Interviewer: The target is the SF3 helicase domain of large T antigen from B-lymphotropic polyomavirus: NSWDVFQNILQLITTSQPKKRNVLIKGPINSGKTTLASAFMHFFDGKALNINCPADKLSFELGCAIDQFCVLLDDVKGQITLNKHLQPGQGVNNLDNLRDHLDGTIKVNLEKKHVNKRSQIFPPVIMTMNEYLLPPTIGVRFALHLHLKPKAYLKQSLEKS

The starting minibinder is: NRRARHRRIEKNAQELLPEIDPAAAKLMEALEGSDDPEEAEREYERFFDQIIRDLLKRPRRRR

Designer: All structures and binding outcomes here are computational estimates, and none has been measured.

Interviewer: Does a binder with isoleucine in place of Tyr44, valine in place of Ile51 and tyrosine in place of Arg61 bind better?

Designer: No, predicted binding falls, so the starting design remains our reference. In its second helix, Tyr44 grazes target Leu148 and Ile51 rests on target Phe6, while Arg61 has no lasting partner. The mutant has no reliable pose, leaving the cause unclear.

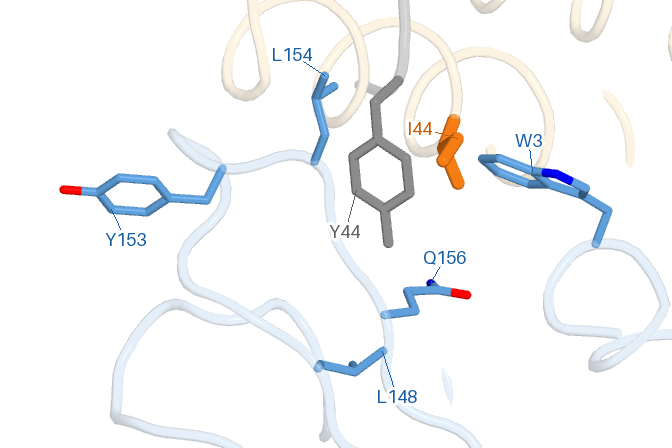
Isoleucine in place of Tyr44, overlaid on the earlier pose near target Leu148, with the old side chain gray, the new orange and target residues blue. In every panel, a dashed line is a polar contact in that particular model; the description keeps to bonds found in a majority of the models.

Interviewer: How do aspartate in place of Leu16 and isoleucine in place of both Leu17 and Leu56 alter the interaction?

Designer: The modelled interaction is diminished, with no dependable pose. All three leucines touch the target. Leu16, in the first helix, covers target Leu10 and Phe43, a greasy patch that probably suits a charge poorly.

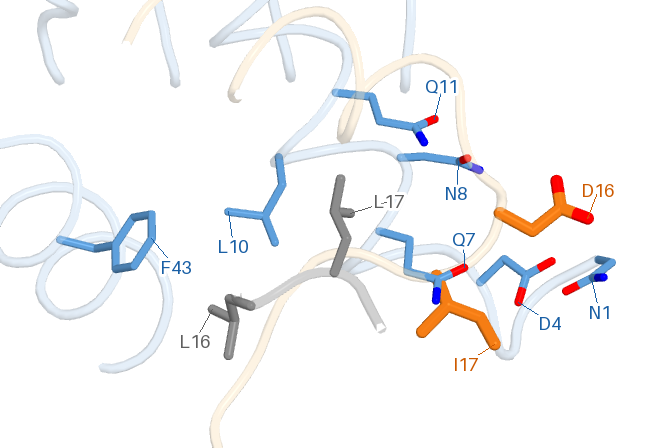
Aspartate in place of Leu16 and isoleucine in place of Leu17, overlaid on the earlier pose by target Gln7, Leu10 and Phe43.

Interviewer: Evaluate tryptophan in place of Arg58.

Designer: Predicted affinity increases, and this becomes the reference. Both side chains lie against target Phe43 from the second helix's end, but a broad aromatic ring plausibly complements phenylalanine better. The gain comes despite binder Ile52 losing touch with target Ala39.

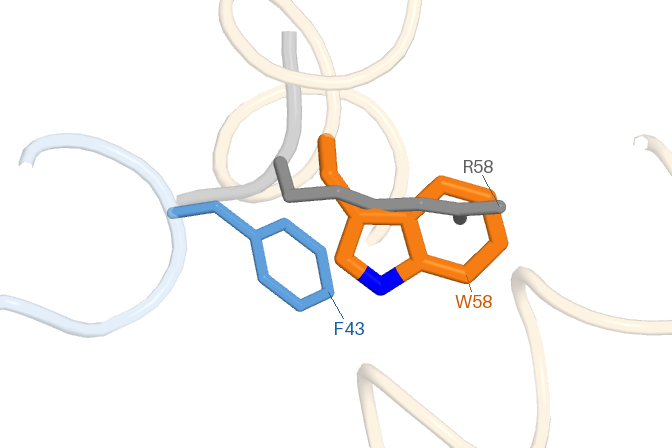
Tryptophan in place of Arg58, beside target Phe43.

Interviewer: Does glutamate in place of both Asp49 and Ile52, with phenylalanine in place of Leu56, enhance binding?

Designer: No, predicted binding drops sharply, and the pose is uncertain. Ile52 sits on target Thr35 and Leu36, where burying a carboxylate could be costly, though the other substitutions may contribute.

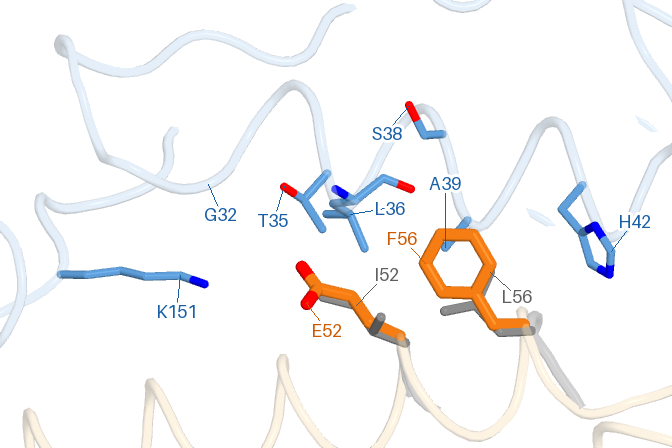
Glutamate in place of Ile52 and phenylalanine in place of Leu56, near target Leu36, Ala39 and His42.

Interviewer: What happens with proline in place of Arg2 and tyrosine in place of both Phe47 and Phe48?

Designer: The computed interaction is enhanced, and all three carry forward. Pro2 still touches target Asp67, without the salt bridge. Tyr47 stays on target Phe6 and hydrogen-bonds to the target backbone at Trp3, while Tyr48 trades its packing for a bond to target Gly32's backbone. The hydroxyls may help, but their effect isn't isolated.

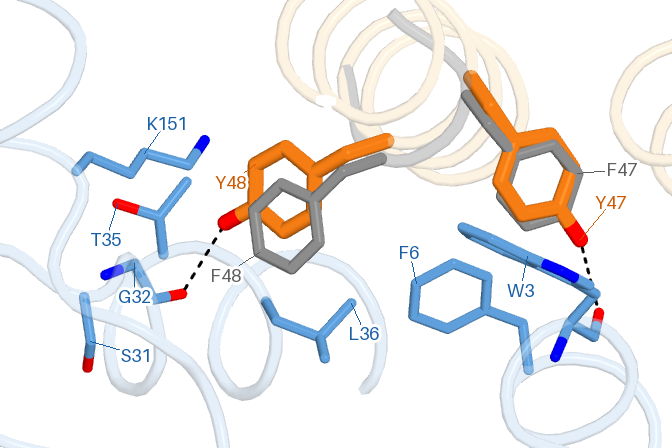
Tyrosine in place of Phe47 and Phe48, near target Trp3, Phe6 and Gly32.

Interviewer: Assess serine in place of Ala13, isoleucine in place of Leu27 and leucine in place of Tyr48.

Designer: Predicted affinity decreases greatly. Ser13 and Ile27 keep their respective target partners, Phe43 and Trp3. Leu48 gives up the bond to target Gly32 and nestles against Phe6 and Leu36. Losing the ring or putting a polar group against Phe43 could be responsible.

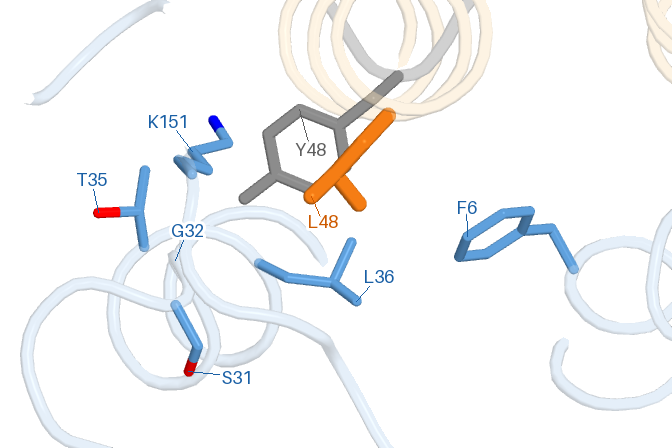
Leucine in place of Tyr48, near target Phe6, Gly32 and Leu36.

Interviewer: Is binding enhanced by glutamine in place of both Pro2 and Ile51, with leucine in place of Glu45?

Designer: No, it is predicted to be far weaker, with no settled pose. Glu45 only brushes target Lys151. I suspect more harm from replacing Ile51 with a polar amide beside target Phe6.

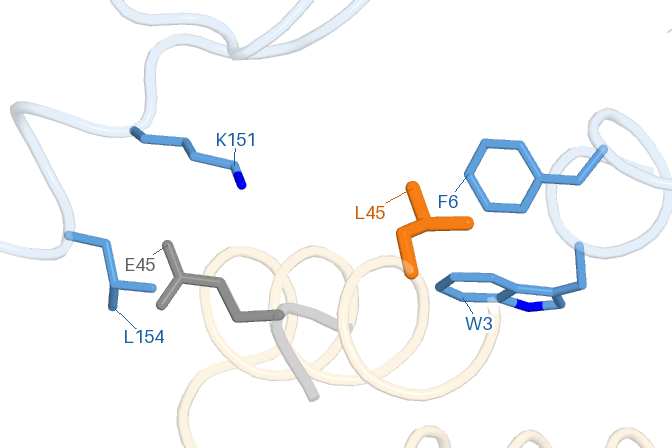
Leucine in place of Glu45, overlaid on the earlier pose near target Lys151.

Interviewer: How do asparagine in place of Asp21, tryptophan in place of Tyr48 and phenylalanine in place of Ile51 change things?

Designer: The modelled interaction is greatly diminished, and the pose is unreliable. Asn21 removes a like charge near target Asp4, but two enlarged side chains may crowd the area around target Phe6 and Gly32.

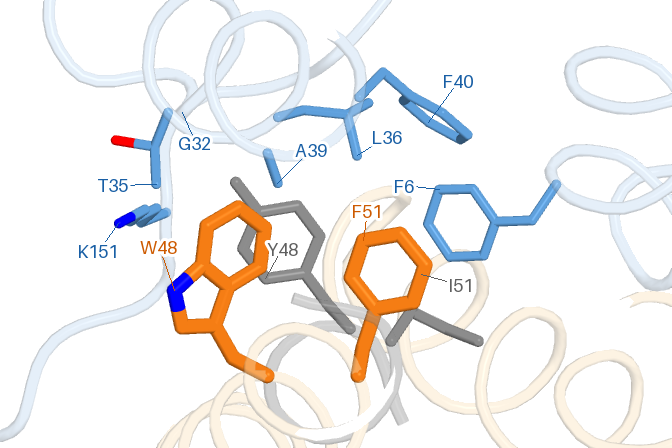
Tryptophan in place of Tyr48 and phenylalanine in place of Ile51, near target Phe6 and Gly32.

Interviewer: Evaluate leucine in place of Ala24 and arginine in place of both Lys26 and Tyr44.

Designer: Predicted affinity increases greatly, making this the reference. The new residues' own contacts hardly explain it: Leu24 skims target Gln7, whereas Ala24 met Trp3, and neither arginine has a steady partner. However, binder Tyr48, Ile52 and Leu55 now reach target Phe6, and Tyr48 releases Gly32. The second helix may simply sit better.

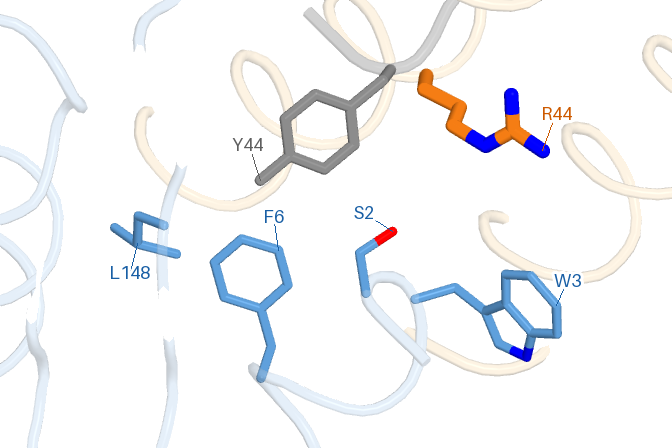
Arginine in place of Tyr44, near target Trp3, Phe6 and Leu148.

Interviewer: Do threonine in place of Leu17, phenylalanine in place of Glu38 and lysine in place of Leu55 improve binding?

Designer: No, predicted binding falls steeply, without a credible pose. Leu55 fits among target Phe6, Ala39, Phe40 and Phe43, a likely poor home for a charge. Threonine may also cover less of target Leu10 than Leu17 does.

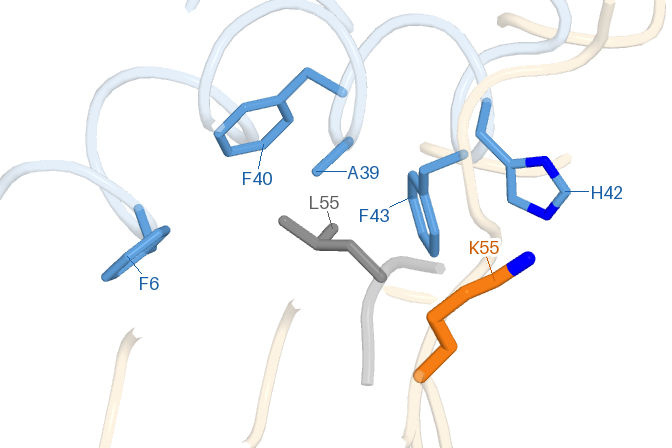
Lysine in place of Leu55, overlaid on the earlier pose among target Phe6, Phe40 and Phe43.

Interviewer: What do arginine in place of Glu10, glutamate in place of Lys57 and serine in place of Arg60 do?

Designer: They enhance the computed interaction and join the reference. Arg10 lies on target Phe69 as glutamate did, possibly adding a cation's attraction to the ring. The other two make no lasting contact, but nearby binder Pro59 settles onto target His42 and Phe43, while Trp58 loses a backbone bond to His42. The credit can't be divided.

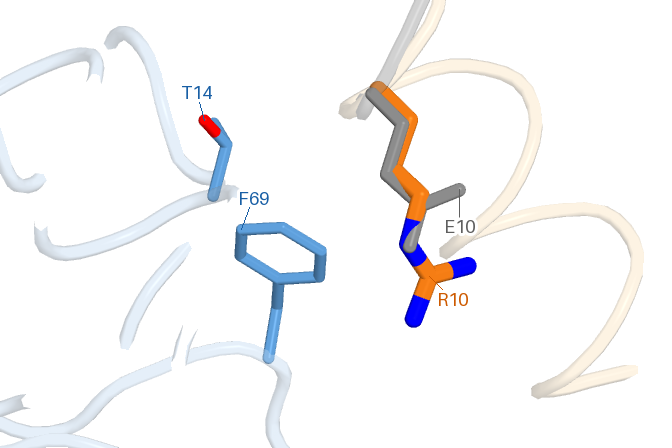
Arginine in place of Glu10, near target Thr14 and Phe69.

Interviewer: Assess methionine in place of Leu16, phenylalanine in place of Leu56 and arginine in place of Pro59.

Designer: There is no discernible effect on predicted affinity, so the reference stays. Met16 keeps target Leu10 and Phe43. Phe56 retains leucine's contacts and adds target Ser38, while Arg59 trades proline's packing for target Asp45 and a bond to His42's backbone. This makes Phe56 a less likely culprit in the earlier mutant with Glu52.

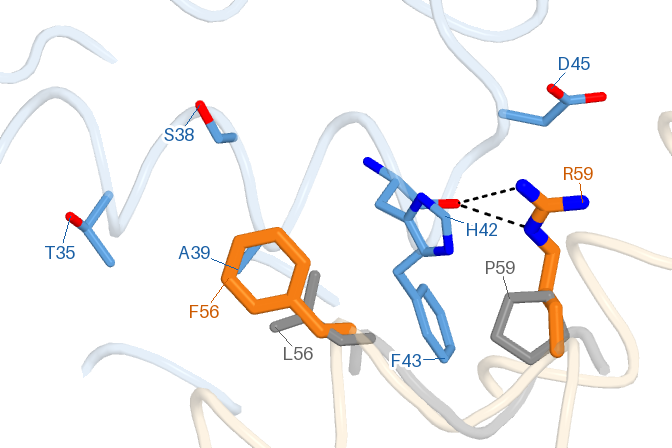
Phenylalanine in place of Leu56 and arginine in place of Pro59, near target Ser38, His42 and Asp45.

Interviewer: Does binding improve with alanine in place of Ile9, lysine in place of Arg10 and isoleucine in place of Leu55?

Designer: No, it is predicted to weaken greatly, and no clear pose emerges. Alanine probably cannot span target Phe44 and Phe69 as Ile9 does, and isoleucine's branching may fit Leu55's site badly.

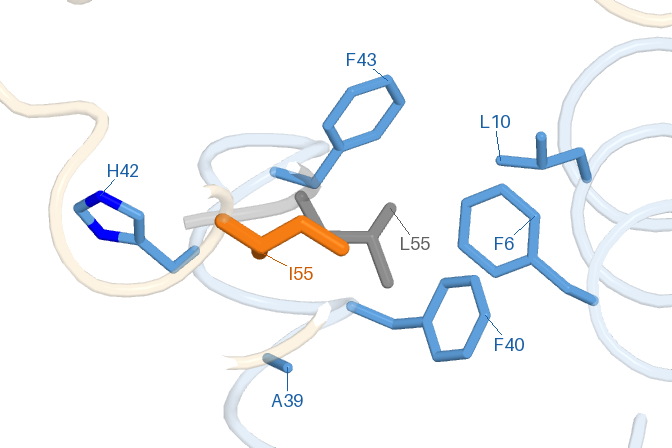
Isoleucine in place of Leu55, among target Phe6, Phe40 and Phe43.

Interviewer: How do lysine in place of Arg5, glutamate in place of Leu24 and tryptophan in place of Leu55 affect the interaction?

Designer: It is greatly diminished in the prediction, with the pose unresolved. Arg5 bonds to target Asp45, Asp67 and Gln68, a network that lysine's single amine may not sustain. Tryptophan could also overfill Leu55's site.

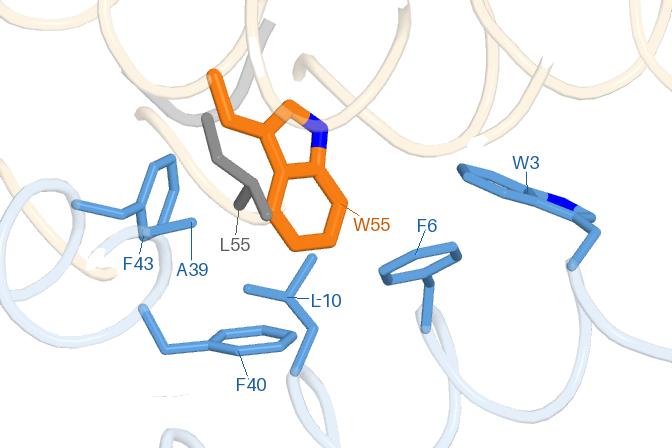
Tryptophan in place of Leu55, among target Phe6, Phe40 and Phe43.

Interviewer: Evaluate valine in place of Ile9, glutamate in place of Leu24 and leucine in place of Ile51.

Designer: Predicted affinity decreases. Val9 and Leu51 keep their partners, though binder Tyr47 shifts off target Phe6 toward Trp3. Glu24 hydrogen-bonds to Trp3 but sits near target Asp4, so repulsion may contribute.

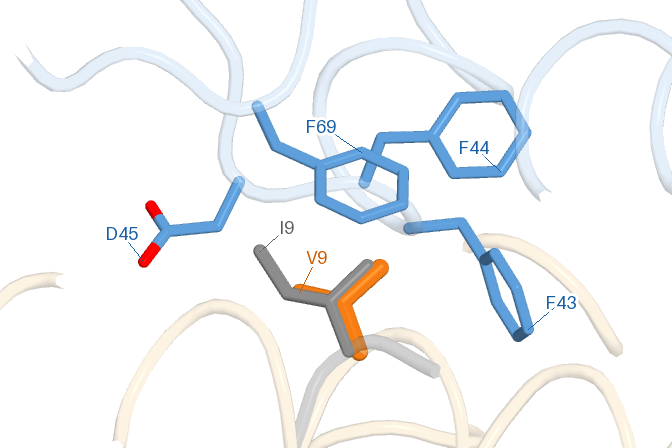
Valine in place of Ile9, beside target Phe44 and Phe69.

Interviewer: Do glutamine in place of Arg5, phenylalanine in place of Leu17 and serine in place of Asp21 enhance binding?

Designer: No, modelled binding is much reduced. Gln5 still bonds to target Asp45 but loses the salt bridge and the links to Asp67 and Gln68. Phe17 keeps only target Leu10, dropping Gln7 and Gln11, while Ser21 preserves the bond to Gln7. Binder Ile52 and Leu55 also leave target Phe6, so both helices appear to lose grip.

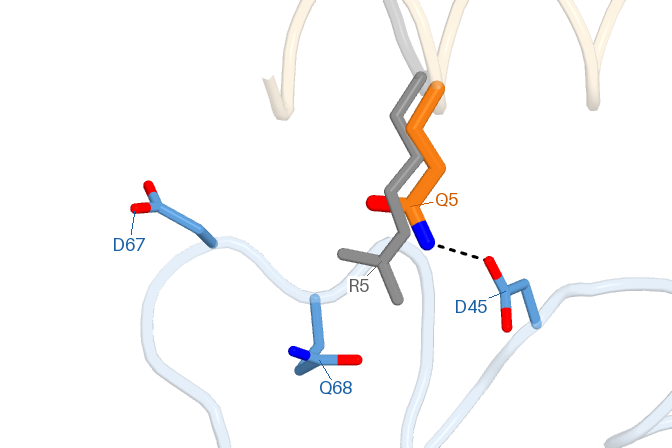
Glutamine in place of Arg5, near target Asp45, Asp67 and Gln68.

Interviewer: What about alanine in place of Gly33 and valine in place of both Ile51 and Ile52?

Designer: The predicted interaction is essentially unaltered, and the reference stands. Ala33, like glycine, has no steady partner. Both valines still meet target Phe6, although Val52 no longer reaches Leu36 or Ala39, and binder Tyr48 picks up target Leu154. Slightly smaller hydrophobic residues seem tolerable here.

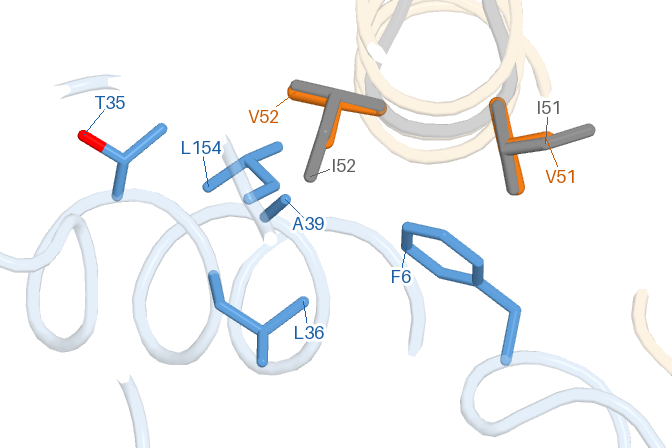
Valine in place of Ile51 and Ile52, near target Phe6, Leu36 and Ala39.

Interviewer: Assess glutamine in place of Ile9, leucine in place of Ala13 and aspartate in place of Glu41.

Designer: Predicted affinity decreases sharply, with no trustworthy pose. Glu41 has no regular target contact, so the likelier causes are a polar residue against target Phe44 and Phe69, or extra bulk where Ala13 meets target Phe43.

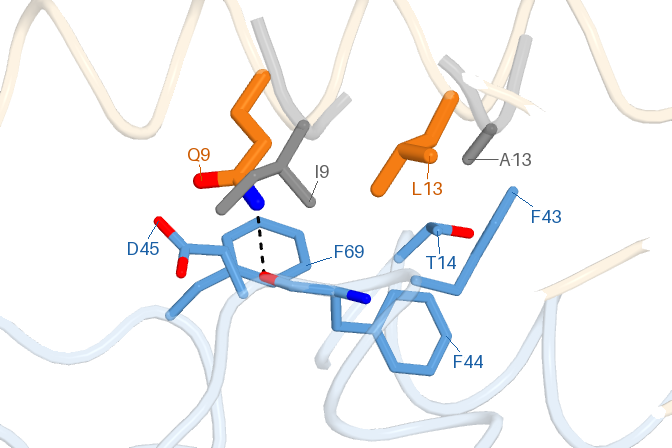
Glutamine in place of Ile9 and leucine in place of Ala13, near target Phe43, Phe44 and Phe69.

Interviewer: Which design comes out best overall?

Designer: The reference that gained Arg10, Glu57 and Ser60. It has a confidently modelled interface and is predicted to bind far better than the start: NPRARHRRIRKNAQELLPEIDPALARLMEALEGSDDPEEAERERERYYDQIIRDLLEWPSRRR

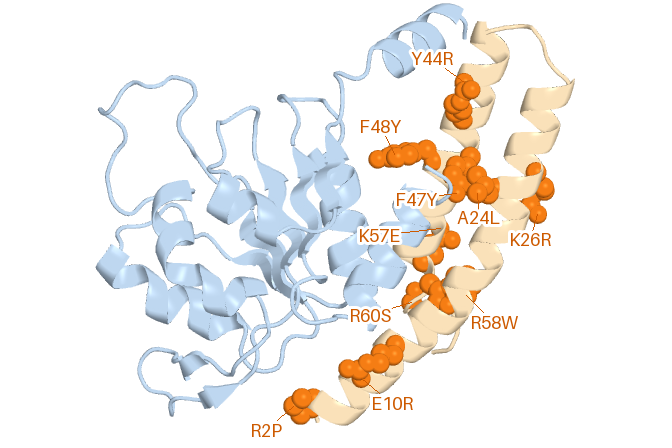
The final complex, with the target pale blue, the binder pale orange and side chains that differ from the start as orange spheres.

Interviewer: What does this target want from a binder?

Designer: The predictions favor two helices covering its exposed phenylalanines. Target Phe6 takes the binder's tyrosines at 47 and 48, modest aliphatic residues at 51 and 52, and Leu55. Target Phe43 takes Leu55 too, along with a small Ala13, leucine or methionine at 16, and Trp58, the only substitution assessed alone. Binder Ile9 and Arg10 cover target Phe69, Leu17 covers Leu10, and leucine or phenylalanine at 56 meets His42. At the polar edge, Arg5 ties together target Asp45, Asp67 and Gln68.

Since most substitutions come in groups, the cautions are inferences. The predictions argue against polar or charged residues at binder positions 9, 16, 51, 52 and 55, extra bulk at 13 or 51, an acid at 24 beside target Asp4, and replacing Arg5, Leu17 or Leu55.